Swapping residues in a minibinder against a TonB C-terminal domain-containing protein

The target is a TonB C-terminal domain-containing protein from Hyphomicrobiales.

Target sequence: MPTEGGDELLSYKEIVFGLLERAKQYPQSARERGAHGSAVVSFTLNDAGDLTNVSLLQSSGETDLDIESLALVSRAAPFPRPPLGAQRSFAAEITFGLERND

Starting binder sequence: MDEEEEEELLEKLKKVIEIMEKKMEKGELTPEQMLIFKETLDELGKIEGLEEYVKRLKKKLRKYFYRYFMPPSRSDDDYKIVLL

The predicted pose of the binder on its target:
Amino acid sequence: MPTEGGDELLSYKEIVFGLLERAKQYPQSARERGAHGSAVVSFTLNDAGDLTNVSLLQSSGETDLDIESLALVSRAAPFPRPPLGAQRSFAAEITFGLERND
Amino acid sequence: MDEEEEEELLEKLKKVIEIMEKKMEKGELTPEQMLIFKETLDELGKIEGLEEYVKRLKKKLRKYFYRYFMPPSRSDDDYKIVLL
């Protein structure tokens, strides 16, 4: 999450997060079914910012949500070249579900 | 770094910042260019007396970052990402 304070505003991790946010696509079939859940995916970037590994660490319990979670990471590419010392291996917890009462 | 080197560095950094600010106003900064801009501001911030100027520019870049990654039209939040 971004913080007030300035100095770490645009870390490499924050840029990676923003790219994932832009790539979100809620599966329509899951939305129509009212499916929900949380998946955890891991991914690794090489020195050039290329995606070298994407794995589902934890299933959401719904196949189409799991597929979206993996596809999200692929759609977020290309990632910029990481600066020296930046985090290159990530895990993302991805939560799907309606928050509105209906 | 001596005074001559610092002044030369400052001139170069100010030029880069002017270009990046124009790109920012036009919505043209890419994620890679945002990293470059942030690194340029970090370097500029090492120069004593420029802290307020750098702080203002970092605030502008933060606003751009939110605008670039959080489009104007948003639905209720039913798809959340936490990057661990």

All structures and binding outcomes here are computational estimates, and none has been measured.

Round 1. What does p.Leu84Tyr do at the end of the binder's C-terminal strand?

Prediction: The design ranks about the same, so the parent sequence stays. Tyrosine keeps leucine's backbone hydrogen bonds to target Gln87 and Ala91 and its packing on Ala91. It adds a hydrogen bond to target Glu93, but contacts shift elsewhere too, including a lost salt bridge between binder Asp78 and target Arg31.

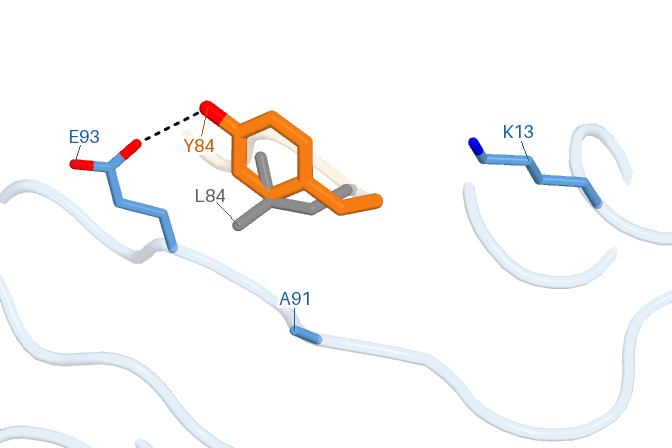
The p.Leu84Tyr swap beside target Lys13, Ala91 and Glu93, with the old side chain gray, the new one orange and target residues blue. In every panel, a dashed line is a polar contact in that particular model; the text counts only contacts that most of the models share.

Round 2. How does the binder fare with p.Lys38Arg in helix 2 and p.Phe69Tyr in helix 3?

Prediction: It is predicted to bind better and becomes the parent sequence. Lys38 packed on target Leu10, whereas arginine packs on Leu9 and hydrogen-bonds to the Leu10 backbone. Tyr69 gives up phenylalanine's contact with target Ile15, stays against Gly18, Leu19 and Arg22, and takes over from binder Tyr68 in hydrogen-bonding to Arg22. Both swaps bring polar groups that suit nearby partners, though their effects cannot be separated.

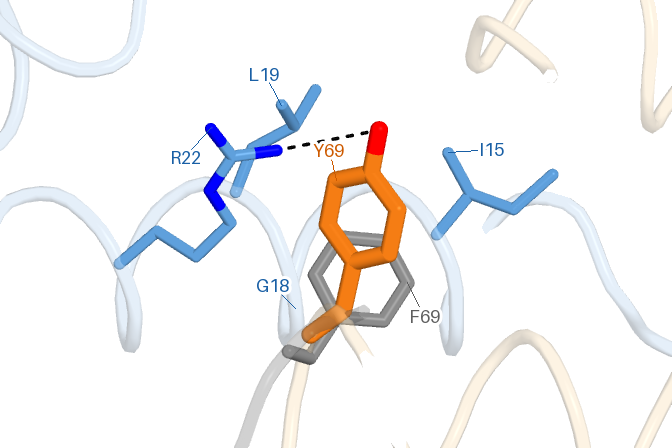
The p.Phe69Tyr swap with target Ile15, Gly18, Leu19 and Arg22.

Round 3. Does p.Lys80Asn, in the binder's strand, matter?

Prediction: The modelled interaction is essentially unchanged, and the swap is not kept. The shorter asparagine loses lysine's packing on target Leu98 but retains the backbone hydrogen bond to Thr95. Strand pairing probably matters more here than the side chain.

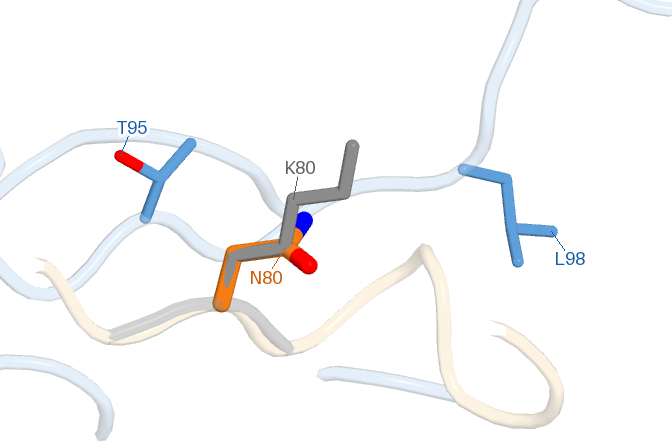
The p.Lys80Asn swap with target Thr95 and Leu98.

Round 4. What follows from p.Phe65Pro in helix 3 with p.Asp78Leu in the loop before the strand?

Prediction: The binder is far less likely to bind, by the model, which finds no reliable placement for it. The parent sequence stays. Phe65 lay against target Leu10, Glu14, Ile15 and Gly18, and proline removes that ring while tending to break helices. Asp78 touched target Tyr26 and Gly97 and formed a salt bridge with Arg31, which leucine cannot do. Either swap could be responsible.

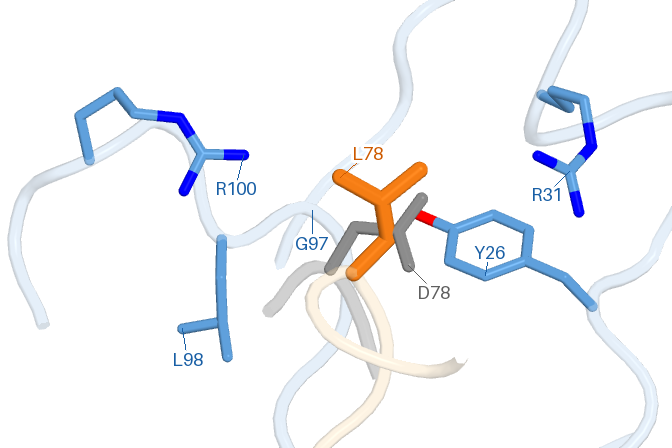
The p.Asp78Leu swap with target Tyr26, Arg31, Gly97, Leu98 and Arg100.

Round 5. What happens when p.Leu84Val shortens the terminal side chain?

Prediction: The ranking holds level, as does the parent sequence. Valine reproduces leucine's backbone bonds to target Gln87 and Ala91 and still packs on Ala91, so the extra carbon seems dispensable.

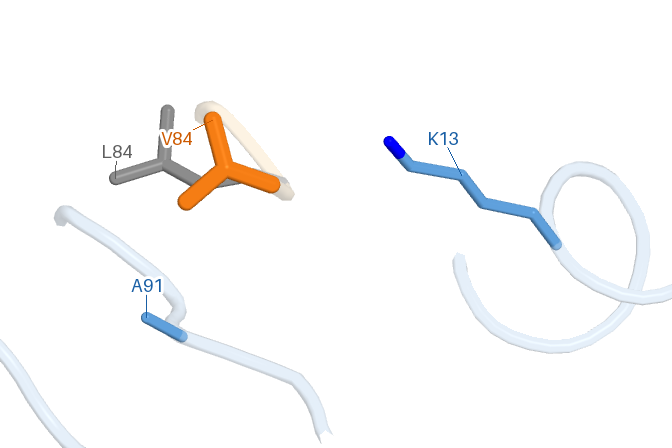
The p.Leu84Val swap with target Lys13 and Ala91.

Round 6. And when p.Leu84Gln makes that position polar?

Prediction: The modelled interaction gets stronger, and Gln84 joins the parent sequence. The backbone bonds to target Gln87 and Ala91 persist, while the packing on Ala91 disappears. An amide may suit a chain end near solvent, but the contacts do not explain the gain.

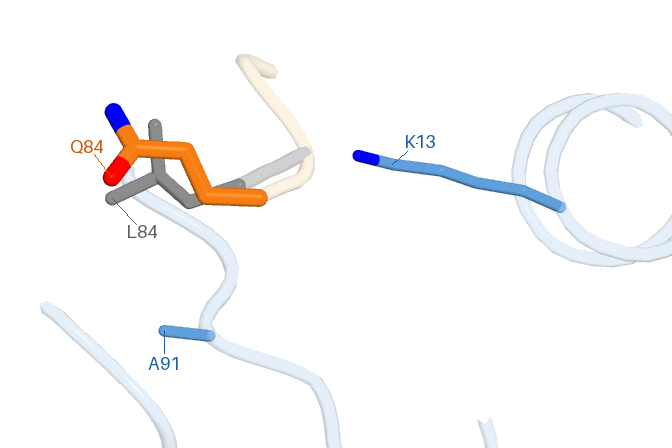
The p.Leu84Gln swap with target Lys13 and Ala91.

Round 7. How does the strand respond to p.Val82Trp with p.Leu83Pro?

Prediction: The pair is predicted to destabilize the complex greatly and is dropped. Trp82 keeps valine's backbone bond to target Glu93 and adds packing there. Leu83 sat in a largely hydrophobic pocket of target Lys13, Val16, Phe17, Leu20, Phe43, Phe90 and Ala92, where proline reaches only Phe17. Binder Gln84 also loses its bond to target Gln87. The vacated pocket is a possible cause, but neither swap is isolated.

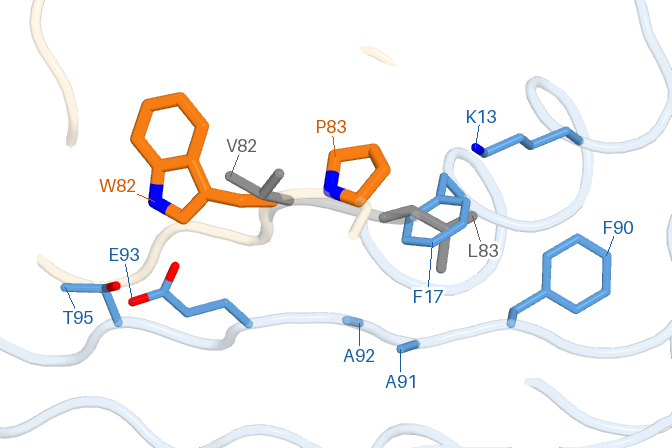
The p.Val82Trp and p.Leu83Pro swaps with target Lys13, Phe17, Phe90, Ala91, Ala92, Glu93 and Thr95.

Round 8. What if p.Leu83Pro comes with p.Glu32Gln in helix 2 and p.Lys80Arg in the strand?

Prediction: This design ranks about level with the parent sequence and does not replace it. Pro83 again touches only target Phe17. Gln32 keeps glutamate's packing on target Pro80 and adds a hydrogen bond to the Arg81 backbone, while Arg80 preserves the pairing with Thr95. Binder Gln84 loses target Gln87 but settles against Ala91, Ala92 and Glu93. These gains may offset the lost pocket contacts; in any case, Pro83 does not always bring a large penalty.

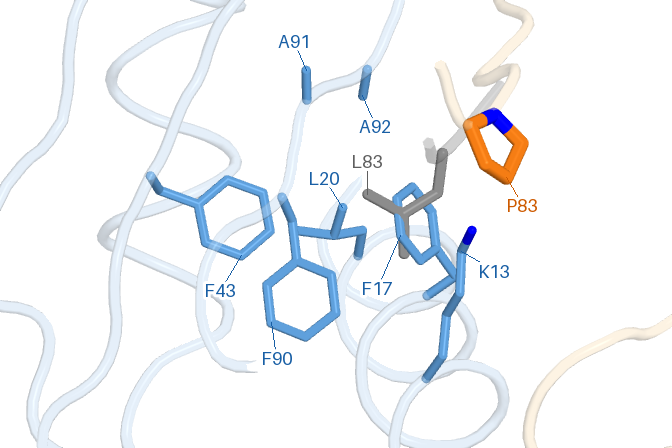
The p.Leu83Pro swap with target Lys13, Phe17, Leu20, Phe43, Phe90, Ala91 and Ala92.

Round 9. What comes of p.Leu41Ile in helix 2, p.Tyr69Phe in helix 3 and p.Met70Arg in the following loop?

Prediction: The binder is predicted to bind worse, and the swaps are discarded. Ile41 packs on target Leu9, which leucine only grazed. However, Phe69 lacks the hydroxyl that bonded to target Arg22, and Arg70 finds no lasting partner where methionine rested on Phe17 and Glu21. Those losses plausibly outweigh the added packing.

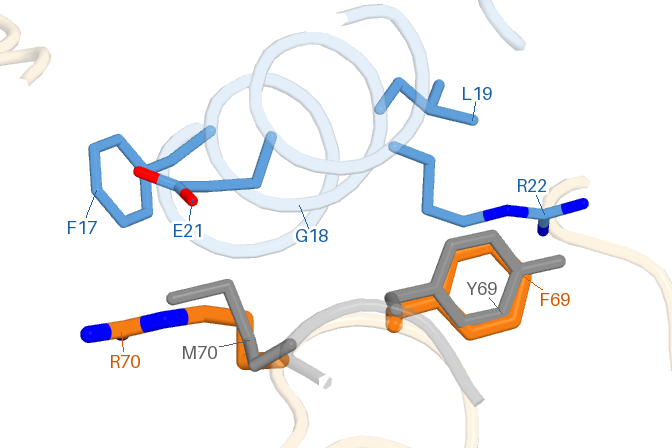
The p.Tyr69Phe and p.Met70Arg swaps with target Phe17, Gly18, Leu19, Glu21 and Arg22.

Round 10. What is the effect of p.Glu51Arg in helix 3?

Prediction: The design ranks lower and is set aside. Neither side chain stays in touch with the target, so the contacts offer no explanation. The charge reversal might disturb the binder's own helix, since glutamate is generally favored near a helix's N-terminal end.

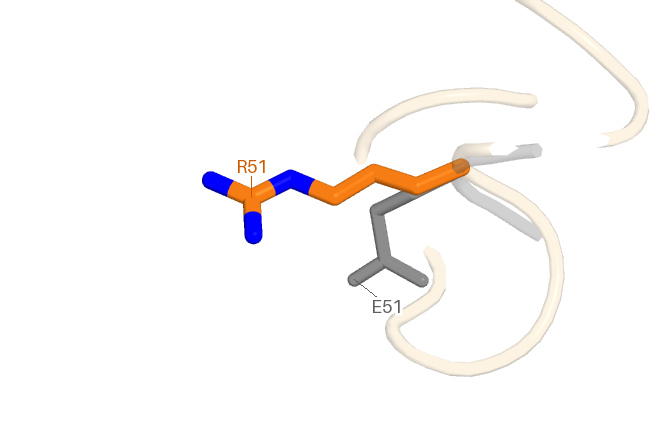
The p.Glu51Arg swap, with no target residue near enough to draw.

Round 11. How do p.Leu35Val in helix 2 and the loop swaps p.Met70Ile and p.Asp78Pro fare together?

Prediction: The modelled interaction gets much weaker, with no dependable binding arrangement, so none is kept. Leu35 contacted target Tyr12, Ile15, Pro80 and Pro83, and Met70 contacted Phe17 and Glu21. In this parent sequence, Asp78 only brushes target Lys24, Tyr26, Gly97 and Leu98. Proline could restrict the loop's approach to the strand, but the blame cannot be assigned.

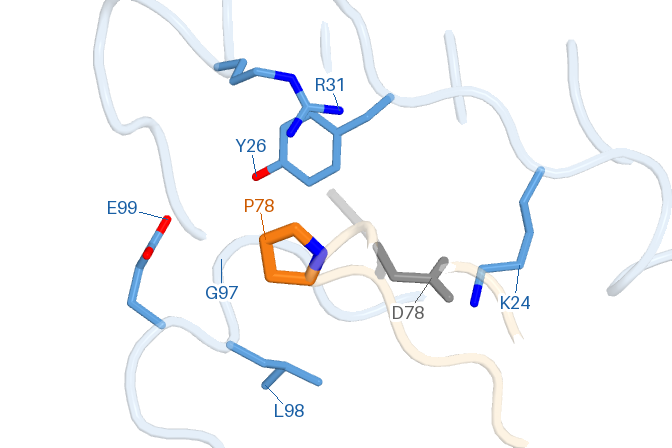
The p.Asp78Pro swap with target Lys24, Tyr26, Arg31, Gly97, Leu98 and Glu99.

Round 12. What does p.Val82Trp do alone?

Prediction: It is predicted to destabilize the complex, so valine stays. Both residues make the same backbone bond to target Glu93, and the contacts reveal no cause. Beta-branched valine favors strands, which may make it the better fit. Tryptophan could thus account for part of the drop in round 7.

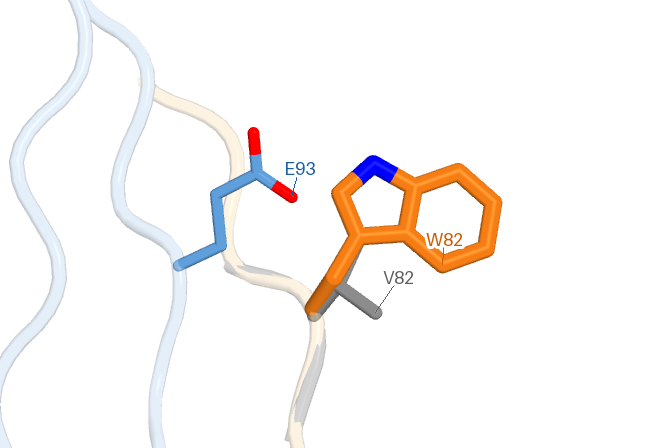
The p.Val82Trp swap with target Glu93.

Round 13. What if p.Lys58Met in helix 3 accompanies p.Val82Trp?

Prediction: The design ranks far lower, cannot be placed on the target with confidence, and is dropped. Lys58 packed on target Asp7 and Leu9, and Val82 paired with Glu93. The fall exceeds that for tryptophan alone, suggesting that removing a positive charge beside this acidic target loop adds to the cost.

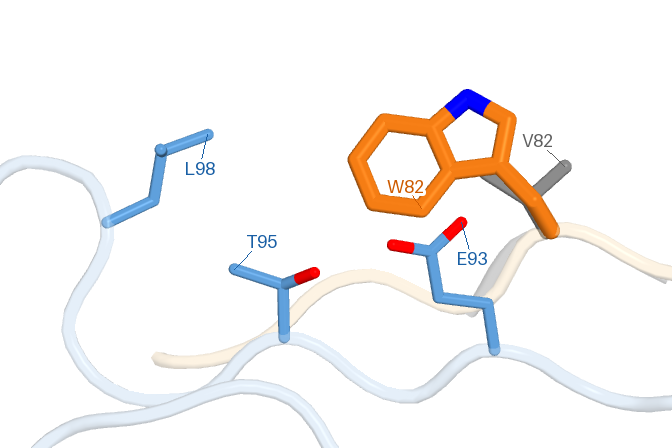
The p.Val82Trp swap with target Glu93, Thr95 and Leu98.

Round 14. How do p.Lys58Arg and p.Lys59Arg affect helix 3's contact with that loop?

Prediction: Modelled binding hardly moves, and both lysines remain. Arg58 gives up packing on target Asp7 and Leu9, only skimming Glu8 and Leu9. Arg59 forms a salt bridge with target Glu8, where lysine had only glancing contact with the loop. Charge is conserved, and the gain and loss may cancel.

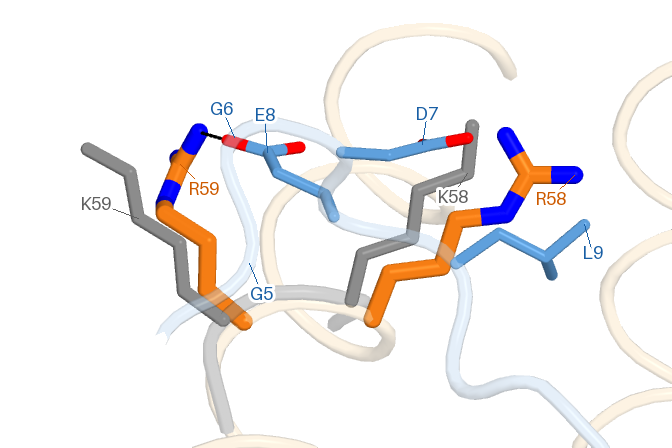
The p.Lys58Arg and p.Lys59Arg swaps with target Gly5, Gly6, Asp7, Glu8 and Leu9.

Round 15. What results from p.Glu32Pro and p.Arg38Lys in helix 2 with p.Phe65Asn in helix 3?

Prediction: The model makes binding much less likely and yields no trustworthy complex, so the parent sequence stands. Glu32 packed on target Pro80, and Arg38 bonded to the Leu10 backbone. Small, polar asparagine is a poor substitute for Phe65 against target Leu10 and Ile15. Both designs lacking that ring have fallen sharply, though each carried other swaps.

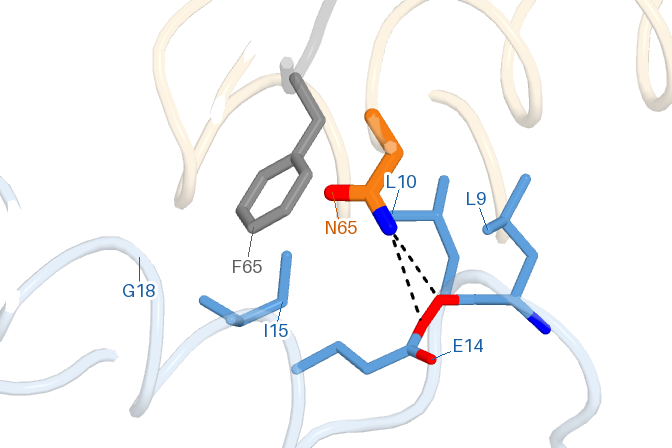
The p.Phe65Asn swap with target Leu9, Leu10, Glu14, Ile15 and Gly18.

Round 16. What about p.Arg38Lys with p.Asp78Glu and p.Tyr79Ser, where the loop meets the strand?

Prediction: This combination is predicted to bind worse and is not adopted. Tyr79 nestled among target Lys24, Gln25, Tyr26, Glu68, Ile94 and Phe96, hydrogen-bonding to Glu68 and the Gln25 backbone. Serine keeps the backbone bond to Lys24 and bonds to Gly97, but cannot fill that space. Glu78 also bonds to target Gly97, yet brings its charge close to the likewise negative Glu99. Lys38 lacks arginine's bond to the target Leu10 backbone. All three may contribute.

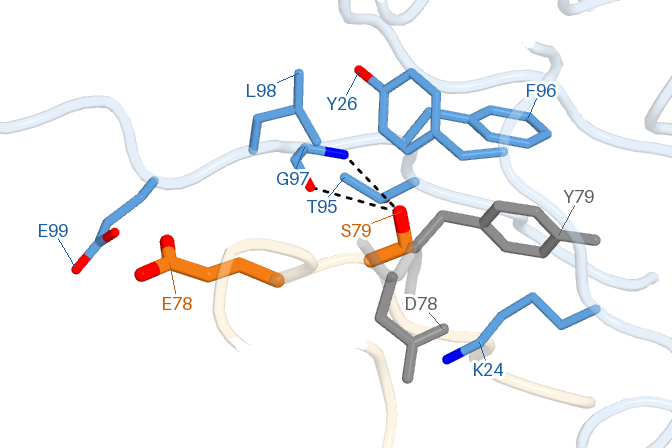
The p.Asp78Glu and p.Tyr79Ser swaps with target Lys24, Tyr26, Thr95, Phe96, Gly97, Leu98 and Glu99.

Round 17. What does p.Phe65Met do on its own?

Prediction: The modelled interaction weakens drastically and no credible placement emerges, so phenylalanine stays. Methionine is hydrophobic and suits helices, so the patch of target Leu10, Glu14, Ile15 and Gly18 seems to need a broad, flat ring specifically. Losing that ring may also be enough to explain rounds 4 and 15.

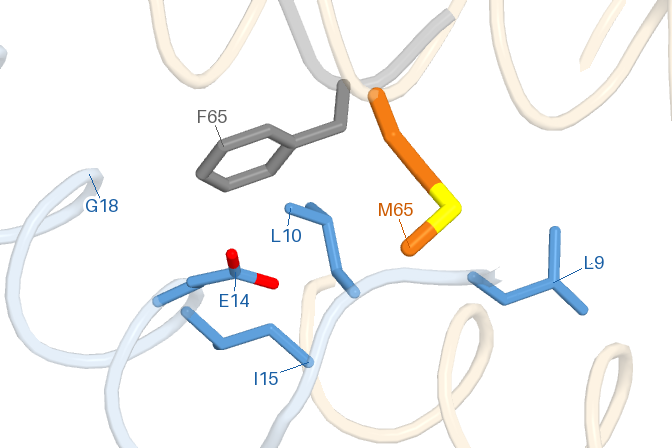
The p.Phe65Met swap with target Leu9, Leu10, Glu14, Ile15 and Gly18.

Round 18. How do p.Leu35Val and p.Asp42Lys in helix 2 combine with p.Lys80Arg in the strand?

Prediction: Together they are predicted to stabilize the complex greatly, and this becomes the parent sequence. Val35 retains target Tyr12, Pro80 and Pro83 but releases Ile15, which binder Met34 now contacts. Binder Arg38 gains target Ser11, and binder Glu39 gains target Pro83, hinting that the helix seats more closely. Lys42 only grazes target Leu9, where aspartate packed, but its charge may suit the acidic loop. Arg80 keeps the backbone bond to target Thr95. No single swap can be credited, although Val35, also present in round 11, is evidently tolerated here.

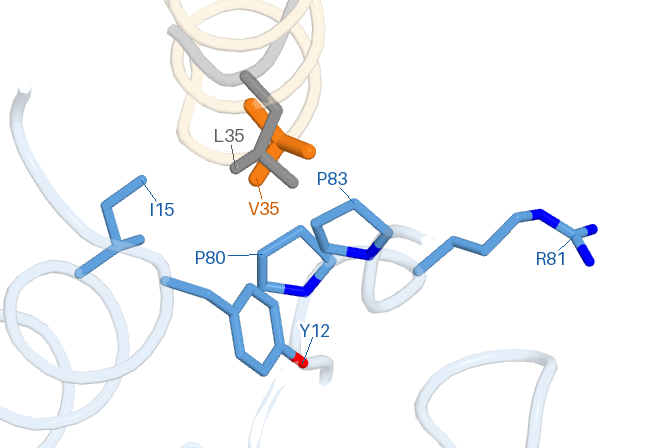
The p.Leu35Val swap with target Tyr12, Ile15, Pro80, Arg81 and Pro83.

The best design overall carries p.Leu35Val, p.Lys38Arg, p.Asp42Lys, p.Phe69Tyr, p.Lys80Arg and p.Leu84Gln. It is predicted to bind far better than the starting binder, with a confidently modelled interface.

Final binder sequence: MDEEEEEELLEKLKKVIEIMEKKMEKGELTPEQMVIFRETLKELGKIEGLEEYVKRLKKKLRKYFYRYYMPPSRSDDDYRIVLQ

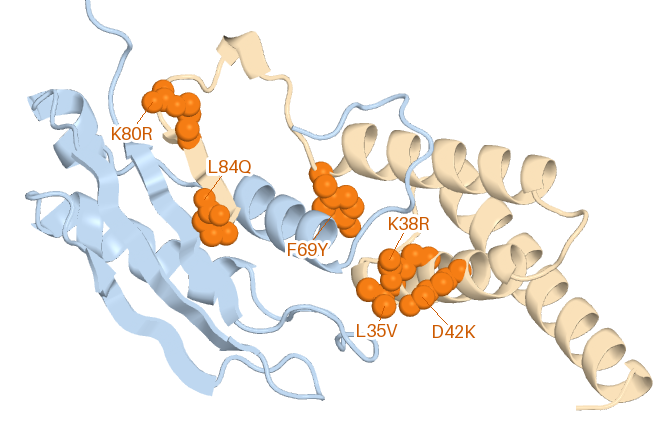
The final complex, with the target pale blue, the binder pale orange and side chains that differ from the start as orange spheres.

The predictions favor a binder that holds this target with both helices and a paired strand. On the helices, the clearest preference is phenylalanine at binder position 65, against target Leu10 and Ile15. The favored combinations also have Tyr69 bonding to target Arg22, Met70 against Phe17 and Glu21, Arg38 bonding to the Leu10 backbone, and a compact hydrophobic residue at 35 against Tyr12 and Pro80. Positive side chains at binder positions 42, 58 and 59 appear to suit the target's acidic N-terminal loop.

In the strand, the predictions favor backbone pairing with target Ala91, Glu93 and Thr95, with valine at binder position 82 and glutamine at 84, while 80 is more permissive. Binder Tyr79, Ile81 and Leu83 supply the strand's hydrophobic packing, although Ile81 was never varied and losing Leu83 was tolerated in one combination. The predictions argue against replacing Phe65, putting tryptophan at 82 or reversing the charge at 51. Less directly, they caution against shrinking Tyr79 or replacing Asp78, which pairs with target Arg31 in the final model.